Changing a nanobody against holo-[acyl-carrier-protein] synthase

The target is bacterial holo-[acyl-carrier-protein] synthase: MAILGLGTDIVEISRIQAVVERTGERLARRILSPSEWQHYQQHQQPVRFLAKRFAVKEAAAKAFGTGIRNGLAFNQFEVVNDALGKPTLRLHSRAAELAVELGVKSLHVTLADERRYACATVIIES

The starting binder is a nanobody of 121 residues: QVQLVESGGGVVQPGRSLRLSCAASGFDIVLYNMGWYRQAPGKQRELVARIKHLSTDTNYADSVKGRFTISRDNSKNTMYLQMNSLKPEDTAVYYCAAQDPFGLGSGIDHWGQGTQVTVSS

The predicted pose of the binder on its target:
């Protein structure tokens, strides 16, 4: 088993807030999967929720090493918490196909946030 | 309908400055990776400067570092390229470009029609 990629991203939450205030729902609609969108609409801290999801998906794109192109999109990466509340990453469509092509067997996700920032790290391994 | 319209090109002497503008409509530039490209006669189109979606992160071609500055004004939905210390080698058609960082496309999703910059002695 080998690490195929690692990515990390840090996002300033106030920047996400400024964009949400300017663009309304358009940012969230471009970032979130349908399931994540439903949680976002119900969330008590929607901007922080969005910032954390953005950070994970940026980190995932970095871990794959390709960025978001060639049929990849952020809404193909879905953050799902397991029964213990641990974040995991579910892949759909082109993202799922790419993972198979690269021989990815496991993805690991971690999330942290502070007053001003959200940070995520993604590791993909074979 | 997505539209990118460049302006601010012209003929200038070496060492002078120009500021290019790219007015965007049909989308929010803050949500896109925005960039300036240029194409000199007989050459391939090349990246000049890029500004990342949702941030102030910028990237420049080595040939323009320290002379050119990319910026955007989200309230006007407009991107700028400040070009200082212009050289004859900067003569080209300059294009603004938008890449949807969240979408399915490959490479640049939208191009402007271009504006001519000519630097001549």

The target site is mostly helical, with a loop from Ile68 to Ala73. It mixes charged residues, including Arg22, Arg26, Arg30 and Glu58, with hydrophobic ones such as Leu27, Phe54, Phe74 and Phe77.

All structures and outcomes here are computed predictions, not measurements. Numbering runs sequentially along each chain, without an antibody scheme. Every change is to the binder, and each variant is built from and compared with the working design, the best so far. Initially that is the starting nanobody, which has no reliable predicted pose.

1. Is the variant with p.Asp100Thr and p.Phe102Tyr a downgrade from the working design? Yes, a predicted downgrade. CDR3 loses a negative charge and gains a hydroxyl on an aromatic ring. Neither design is placed reliably, so contacts cannot explain the result, and both changes are dropped.

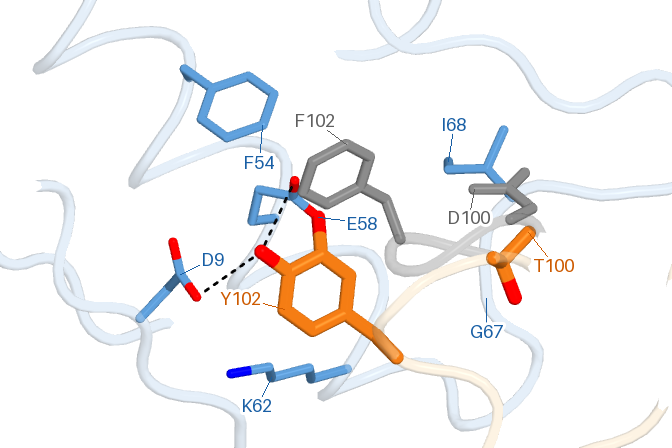
Changes p.Asp100Thr and p.Phe102Tyr near target Phe54, Glu58 and Lys62, with the old binder overlaid on the new pose, old side chains gray, new ones orange and target residues blue. These views use one predicted model apiece and draw its polar contacts as dashes; the text follows the consensus of the predictions, so the two can differ.

2. Do p.Leu54Gly and p.Thr56Tyr compromise recognition of the target? Yes, modelled recognition suffers. CDR2 trades a hydrophobic side chain for flexible glycine and a small polar one for a ring. The pose remains uncertain, leaving the cause open, and the starting design stays.

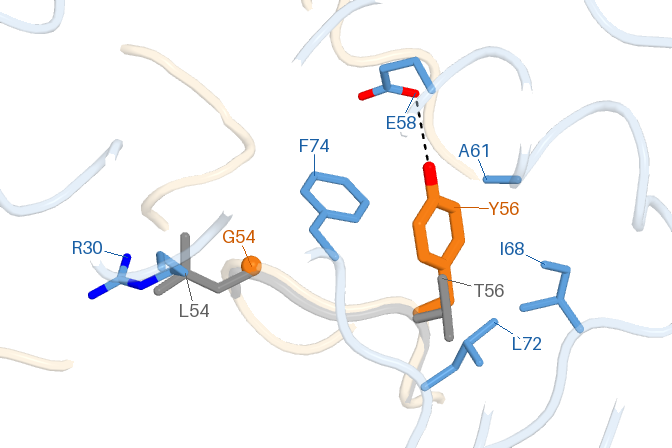
Changes p.Leu54Gly and p.Thr56Tyr, overlaid near target Arg30, Glu58 and Phe74.

3. Does the variant with p.Tyr32Asp and p.Leu54Lys gain or lose affinity? It loses predicted affinity. An acid in CDR1 and a base in CDR2 yield no dependable pose to interpret, and neither is kept.

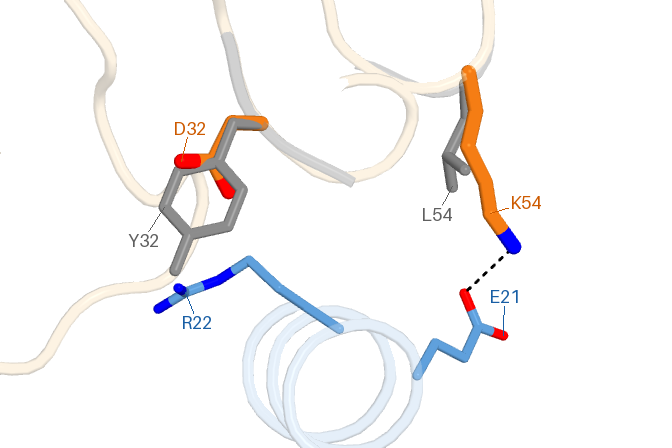
Changes p.Tyr32Asp and p.Leu54Lys, overlaid near target Glu21 and Arg22.

4. Should p.Tyr32Asp, p.Gly103Ile and p.Leu104Ile together count as a downgrade? No, they are a large predicted upgrade, and a well-defined pose emerges. In CDR1, Asp32 forms a salt bridge with target Arg30. In CDR3, Ile103 rests on target Ala73, while Ile104 nestles among target Ala61, Ile68, Leu72, Phe74 and Phe77, its backbone hydrogen-bonding to that of Leu72. Beta-branched isoleucines favor an extended backbone and may hold the loop against this hydrophobic patch, though no change can be credited alone. All three enter the working design.

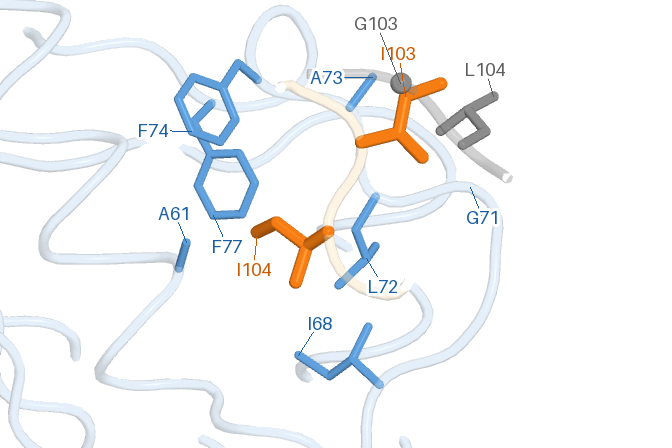
Changes p.Gly103Ile and p.Leu104Ile, overlaid near target Ile68, Leu72, Ala73 and Phe74.

5. Is recognition compromised by p.Asp28Asn with p.Asp100Arg? Yes, severely, in the prediction. Binder Asp28 in CDR1 had touched target Thr23 and paired with Arg26, while binder Asp100 had paired with target Arg30. The variant has no trustworthy pose. Neutralizing one acid and reversing the other probably spoils the charge match with these arginines, and both aspartates stay.

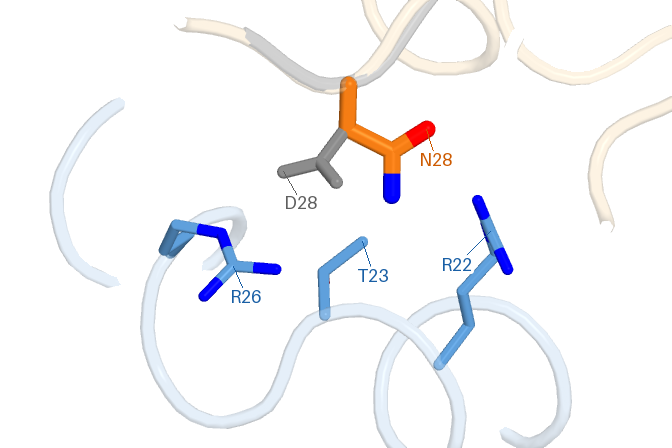
Change p.Asp28Asn, laid onto the earlier pose beside target Arg22, Thr23 and Arg26.

6. Is affinity gained or lost with p.Asp28Glu and p.Leu31Met? Neither; predicted affinity is about the same. Binder Glu28 keeps the contact with target Thr23 and the bridge to Arg26. Binder Met31 lies against target Thr23, Arg26, Leu27 and Arg30, just as leucine does. These CDR1 positions seem to accept similar chemistry in a different shape, and the working design is unchanged.

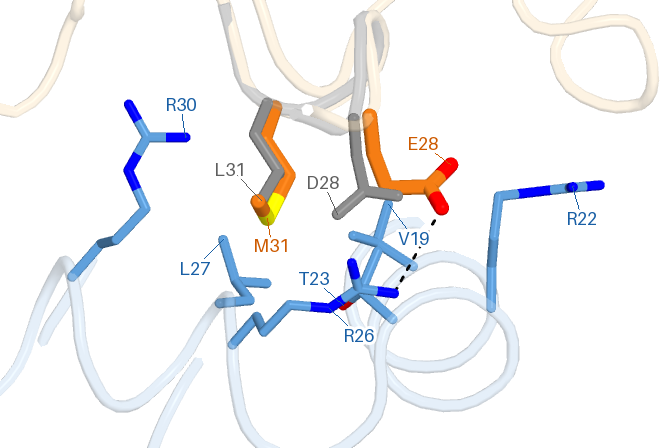
Changes p.Asp28Glu and p.Leu31Met beside target Thr23, Arg26, Leu27 and Arg30.

7. Is the variant carrying p.Asp32Tyr, p.Ile103Arg and p.Ile104Pro a step down? Yes, a computed step down. Binder Tyr32 leans on target Arg30 without a salt bridge, and binder Arg103 only grazes the target loop. Binder Pro104 retains just target Ala61 and Phe74, and the backbone bond to Leu72 disappears, as does binder Leu31's contact with target Thr23. Proline, compact and lacking an amide hydrogen, is a plausible cause. Nothing is carried forward.

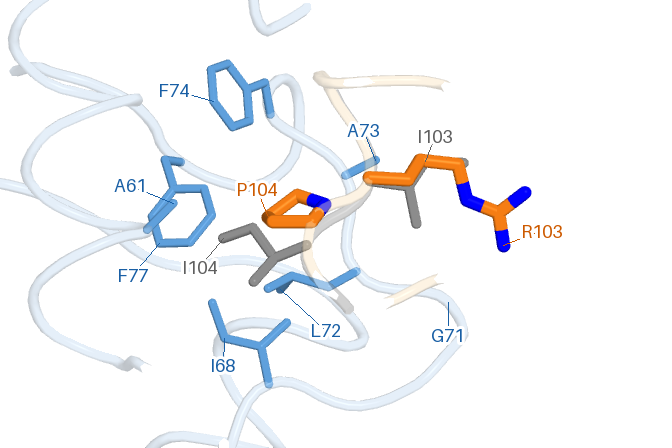
Changes p.Ile103Arg and p.Ile104Pro beside target Ala61, Leu72, Ala73 and Phe74.

8. Do p.Asp32Ile and p.Ile104Trp impair recognition? Yes, predicted recognition is impaired. Binder Trp104 keeps isoleucine's partners and backbone bond, but Ile32 makes no lasting contact in place of the bridge to target Arg30. Binder Leu31 leaves target Arg26 and Arg30, and binder His53 loses a hydrogen bond to target Glu58, although binder Asp28 gains a bridge to target Arg22. The bulky indole may shift the whole nanobody. Both changes are dropped.

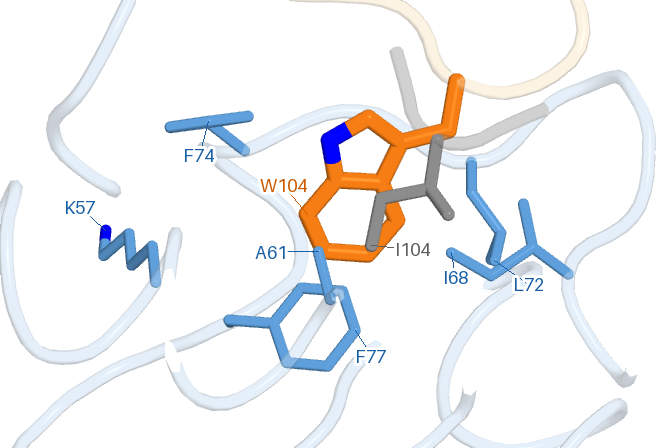
Change p.Ile104Trp among target Ala61, Ile68, Leu72, Phe74 and Phe77.

9. Does affinity rise or fall with p.Phe102Leu, p.Ile103Pro and p.Gly105Met? Predicted affinity falls sharply, and the pose becomes uncertain. Binder Phe102 had sat among target Leu27, Arg30, Ile31, Phe54 and Phe74, bonding backbone to backbone with Phe74. Binder Ile103 had covered target Ala73, and binder Gly105 had skimmed target Ile68, Arg69 and Asn70. Leucine may underfill the ring's space, while proline and methionine could distort or crowd CDR3. The working design stands.

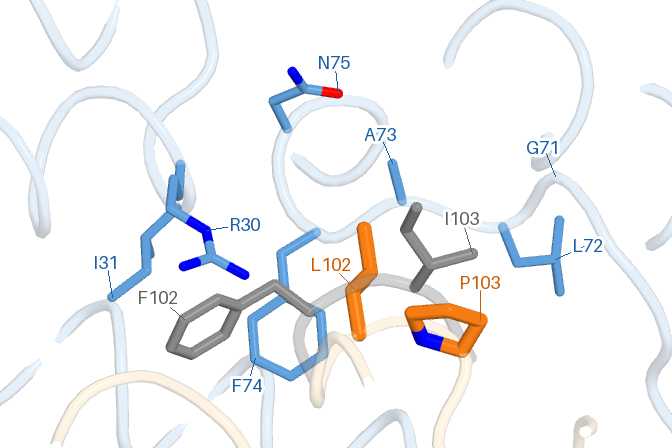
Changes p.Phe102Leu and p.Ile103Pro, laid onto the earlier pose near target Arg30, Ile31, Ala73 and Phe74.

10. Does pairing p.Asp100Gln with p.Ile104Leu amount to a downgrade? Yes, a modelled downgrade. Neutral binder Gln100 hardly reaches target Arg30, where aspartate makes a salt bridge. Binder Leu104 keeps the backbone bond and most of the packing but loses target Phe77. Either the missing charge or the altered branching could be responsible, and neither change is kept.

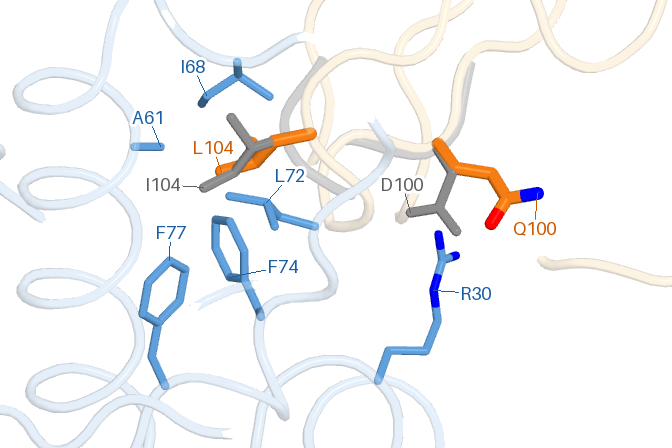
Changes p.Asp100Gln and p.Ile104Leu beside target Arg30, Leu72, Phe74 and Phe77.

11. Does recognition suffer with p.Val30Ala and p.Ile104Ser? Yes, it is predicted to suffer greatly, and no reliable pose remains. Binder Val30 in CDR1 had touched target Val19, and binder Ile104 had filled the patch around target Phe74. Small, polar serine probably suits that greasy surface poorly, though trimming valine may add to the loss. Both changes are discarded.

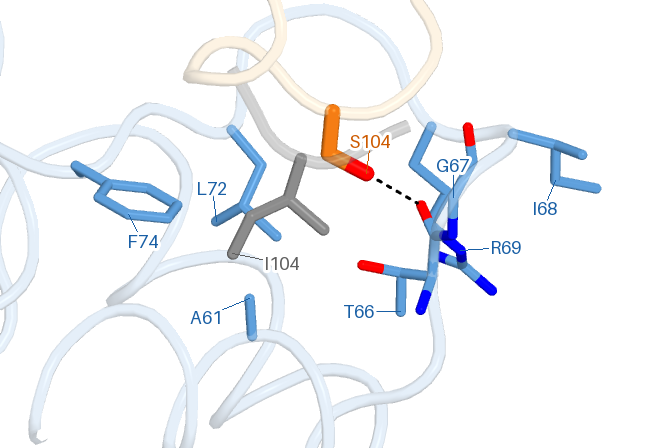
Change p.Ile104Ser near target Ala61, Ile68, Leu72 and Phe74.

12. Does the variant with p.Ile103Trp and p.Gly105Asp gain or lose affinity? It loses a great deal of predicted affinity. Binder Trp103 extends its packing from target Ala73 to Gly71 and Leu72, and binder Asp105 lies against target Arg69, which glycine only brushes. These added contacts do not explain the loss; bulk or charge may strain the fit between the loops. The working design stays.

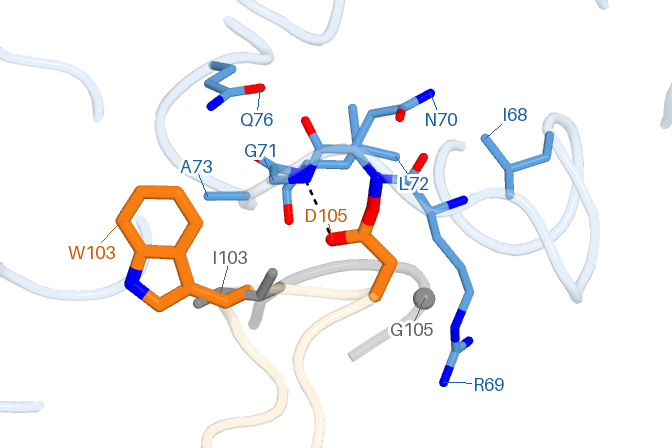
Changes p.Ile103Trp and p.Gly105Asp beside target Arg69, Gly71, Leu72 and Ala73.

13. Are p.Asp32Ser and p.Pro101Ile a setback for the working design? Yes, a large predicted setback, with no dependable pose. Binder Asp32 had bridged to target Arg30, while binder Pro101 had made only glancing contact with target Arg30 and Phe74. The lost charge may matter, or isoleucine may reshape CDR3 beside binder Phe102. Neither change goes forward.

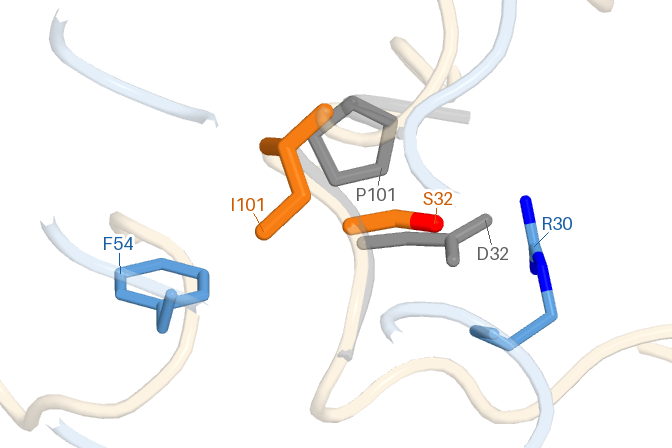
Changes p.Asp32Ser and p.Pro101Ile near target Arg30 and Phe54.

14. Do p.Leu31Phe and p.Pro101Gly compromise recognition? No, predicted recognition improves. Binder Phe31 lies on target Thr23, Arg26 and Leu27, here without leucine's contact with Arg30, and binder Gly101 just brushes target Phe74. Binder Lys52 gains a salt bridge to target Glu58, while binder Asp28 leaves target Thr23 and binder Asp32 loses its bridge to target Arg30. A broader ring and a more flexible CDR3 may let the nanobody settle differently. Both changes join the working design.

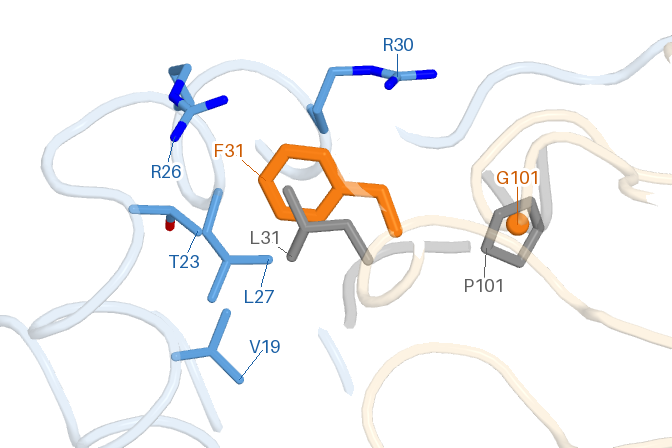
Changes p.Leu31Phe and p.Pro101Gly with target Thr23, Arg26, Leu27 and Arg30.

15. Is affinity gained or lost with p.Asp32Tyr and p.Asn33Ile? It is gained, by prediction. Neither CDR1 position touches the target steadily before or after. Binder His53, Leu54 and Asn74 even lose a hydrogen bond to target Glu58, packing on target Leu27 and packing on target Arg22, respectively. Contacts thus do not explain the gain, which might come from the binder's own loop structure. Both changes are kept, restoring the original Tyr32.

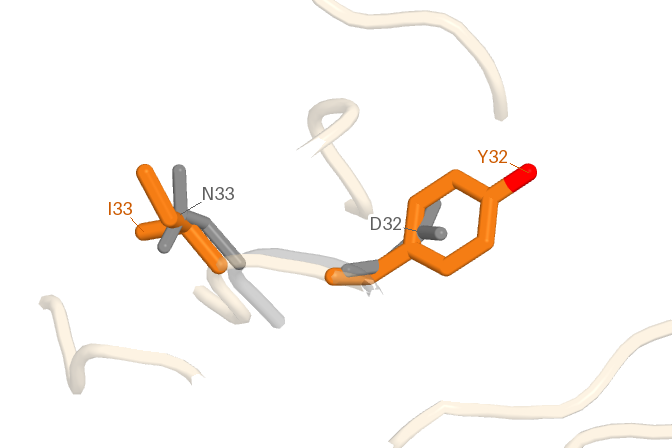
Changes p.Asp32Tyr and p.Asn33Ile, with no target residue close enough to draw.

16. Should the variant with p.Phe31Glu and p.Thr56Tyr be considered a downgrade? Yes, a computed downgrade. In the current working design, binder Phe31 covers target Thr23, Arg26, Leu27 and Arg30; glutamate bridges to both arginines but packs only against Arg26. Binder Tyr56 rests on target Arg15, which threonine scarcely reaches, and binder Leu54 and Ser55 gain backbone hydrogen bonds to it. Binder Val30 gains target Arg22, while binder Ile103 loses target Ala73. The new interactions apparently fail to repay the lost hydrophobic packing, and the variant is set aside.

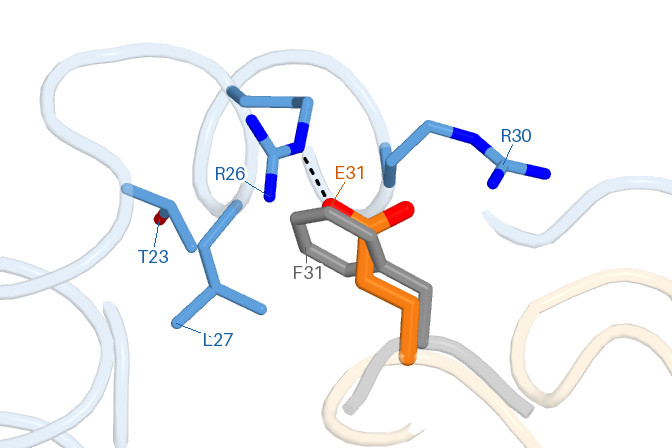
Change p.Phe31Glu beside target Thr23, Arg26, Leu27 and Arg30.

17. Do p.His53Phe, p.Ile103Glu and p.Ile104Leu weaken recognition? Yes, modelled recognition weakens. In CDR2, Phe53 trades histidine's contact with target Phe54 for Val19 and Arg15, with a backbone hydrogen bond to the latter, and binder Val30 gains target Arg22. Binder Glu103 only skims the loop that isoleucine covers. Binder Leu104 keeps its backbone bond and gains packing on target Leu72, but loses Ile68 and Phe77. Leucine also misses Phe77 in variant 10, suggesting that isoleucine's shape fits better. None of these changes is kept.

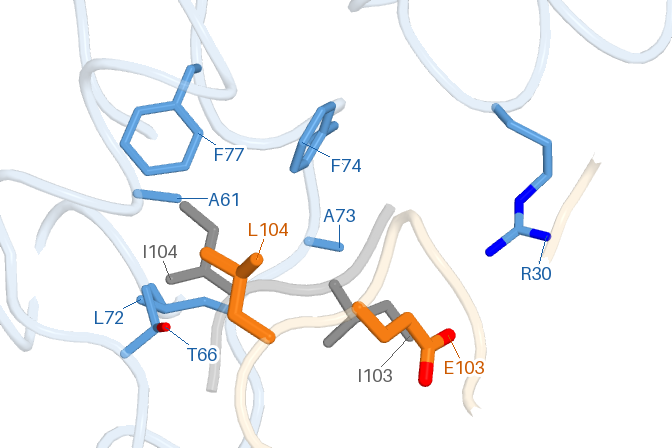
Changes p.Ile103Glu and p.Ile104Leu beside target Leu72, Ala73, Phe74 and Phe77.

The best design overall is variant 15, predicted to bind far better than the start, with a confident interface. It carries p.Leu31Phe, p.Asn33Ile, p.Pro101Gly, p.Gly103Ile and p.Leu104Ile.

Its sequence is: QVQLVESGGGVVQPGRSLRLSCAASGFDIVFYIMGWYRQAPGKQRELVARIKHLSTDTNYADSVKGRFTISRDNSKNTMYLQMNSLKPEDTAVYYCAAQDGFIIGSGIDHWGQGTQVTVSS

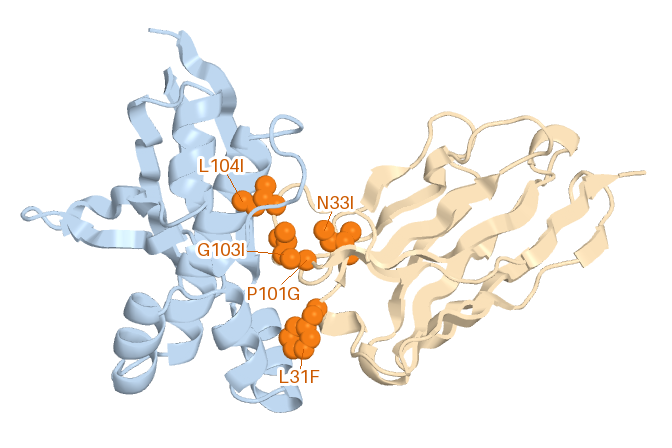
The whole final complex, with the target pale blue, the binder pale orange and side chains that differ from the start as orange spheres.

What does this target want from a binder? The predictions favor a hydrophobic CDR3 anchored by backbone hydrogen bonds to target Leu72 and Phe74. Aromatic binder Phe102 sits between target Leu27, Ile31, Phe54 and Phe74, binder Ile103 covers the target loop, and binder Ile104 reaches target Ile68 and Phe77. In CDR1, hydrophobic Val30 and Phe31 cover the target helix around Val19 and Leu27.

Around this core, the predictions favor complementary charges: acids at binder positions 28 and 100 for the target's arginines, and binder Lys52 for target Glu58. An acid at binder position 32 is dispensable. Binder Gly101 and Ile33 accompany gains with little or no contact, though neither is tested alone.

The predictions disfavor variants that remove the acids at binder positions 28 and 100, put proline or serine at 104, place a charge at 31 or 103, or add bulk at 103 to 105. Because the changes come in groups, each of these preferences is an inference.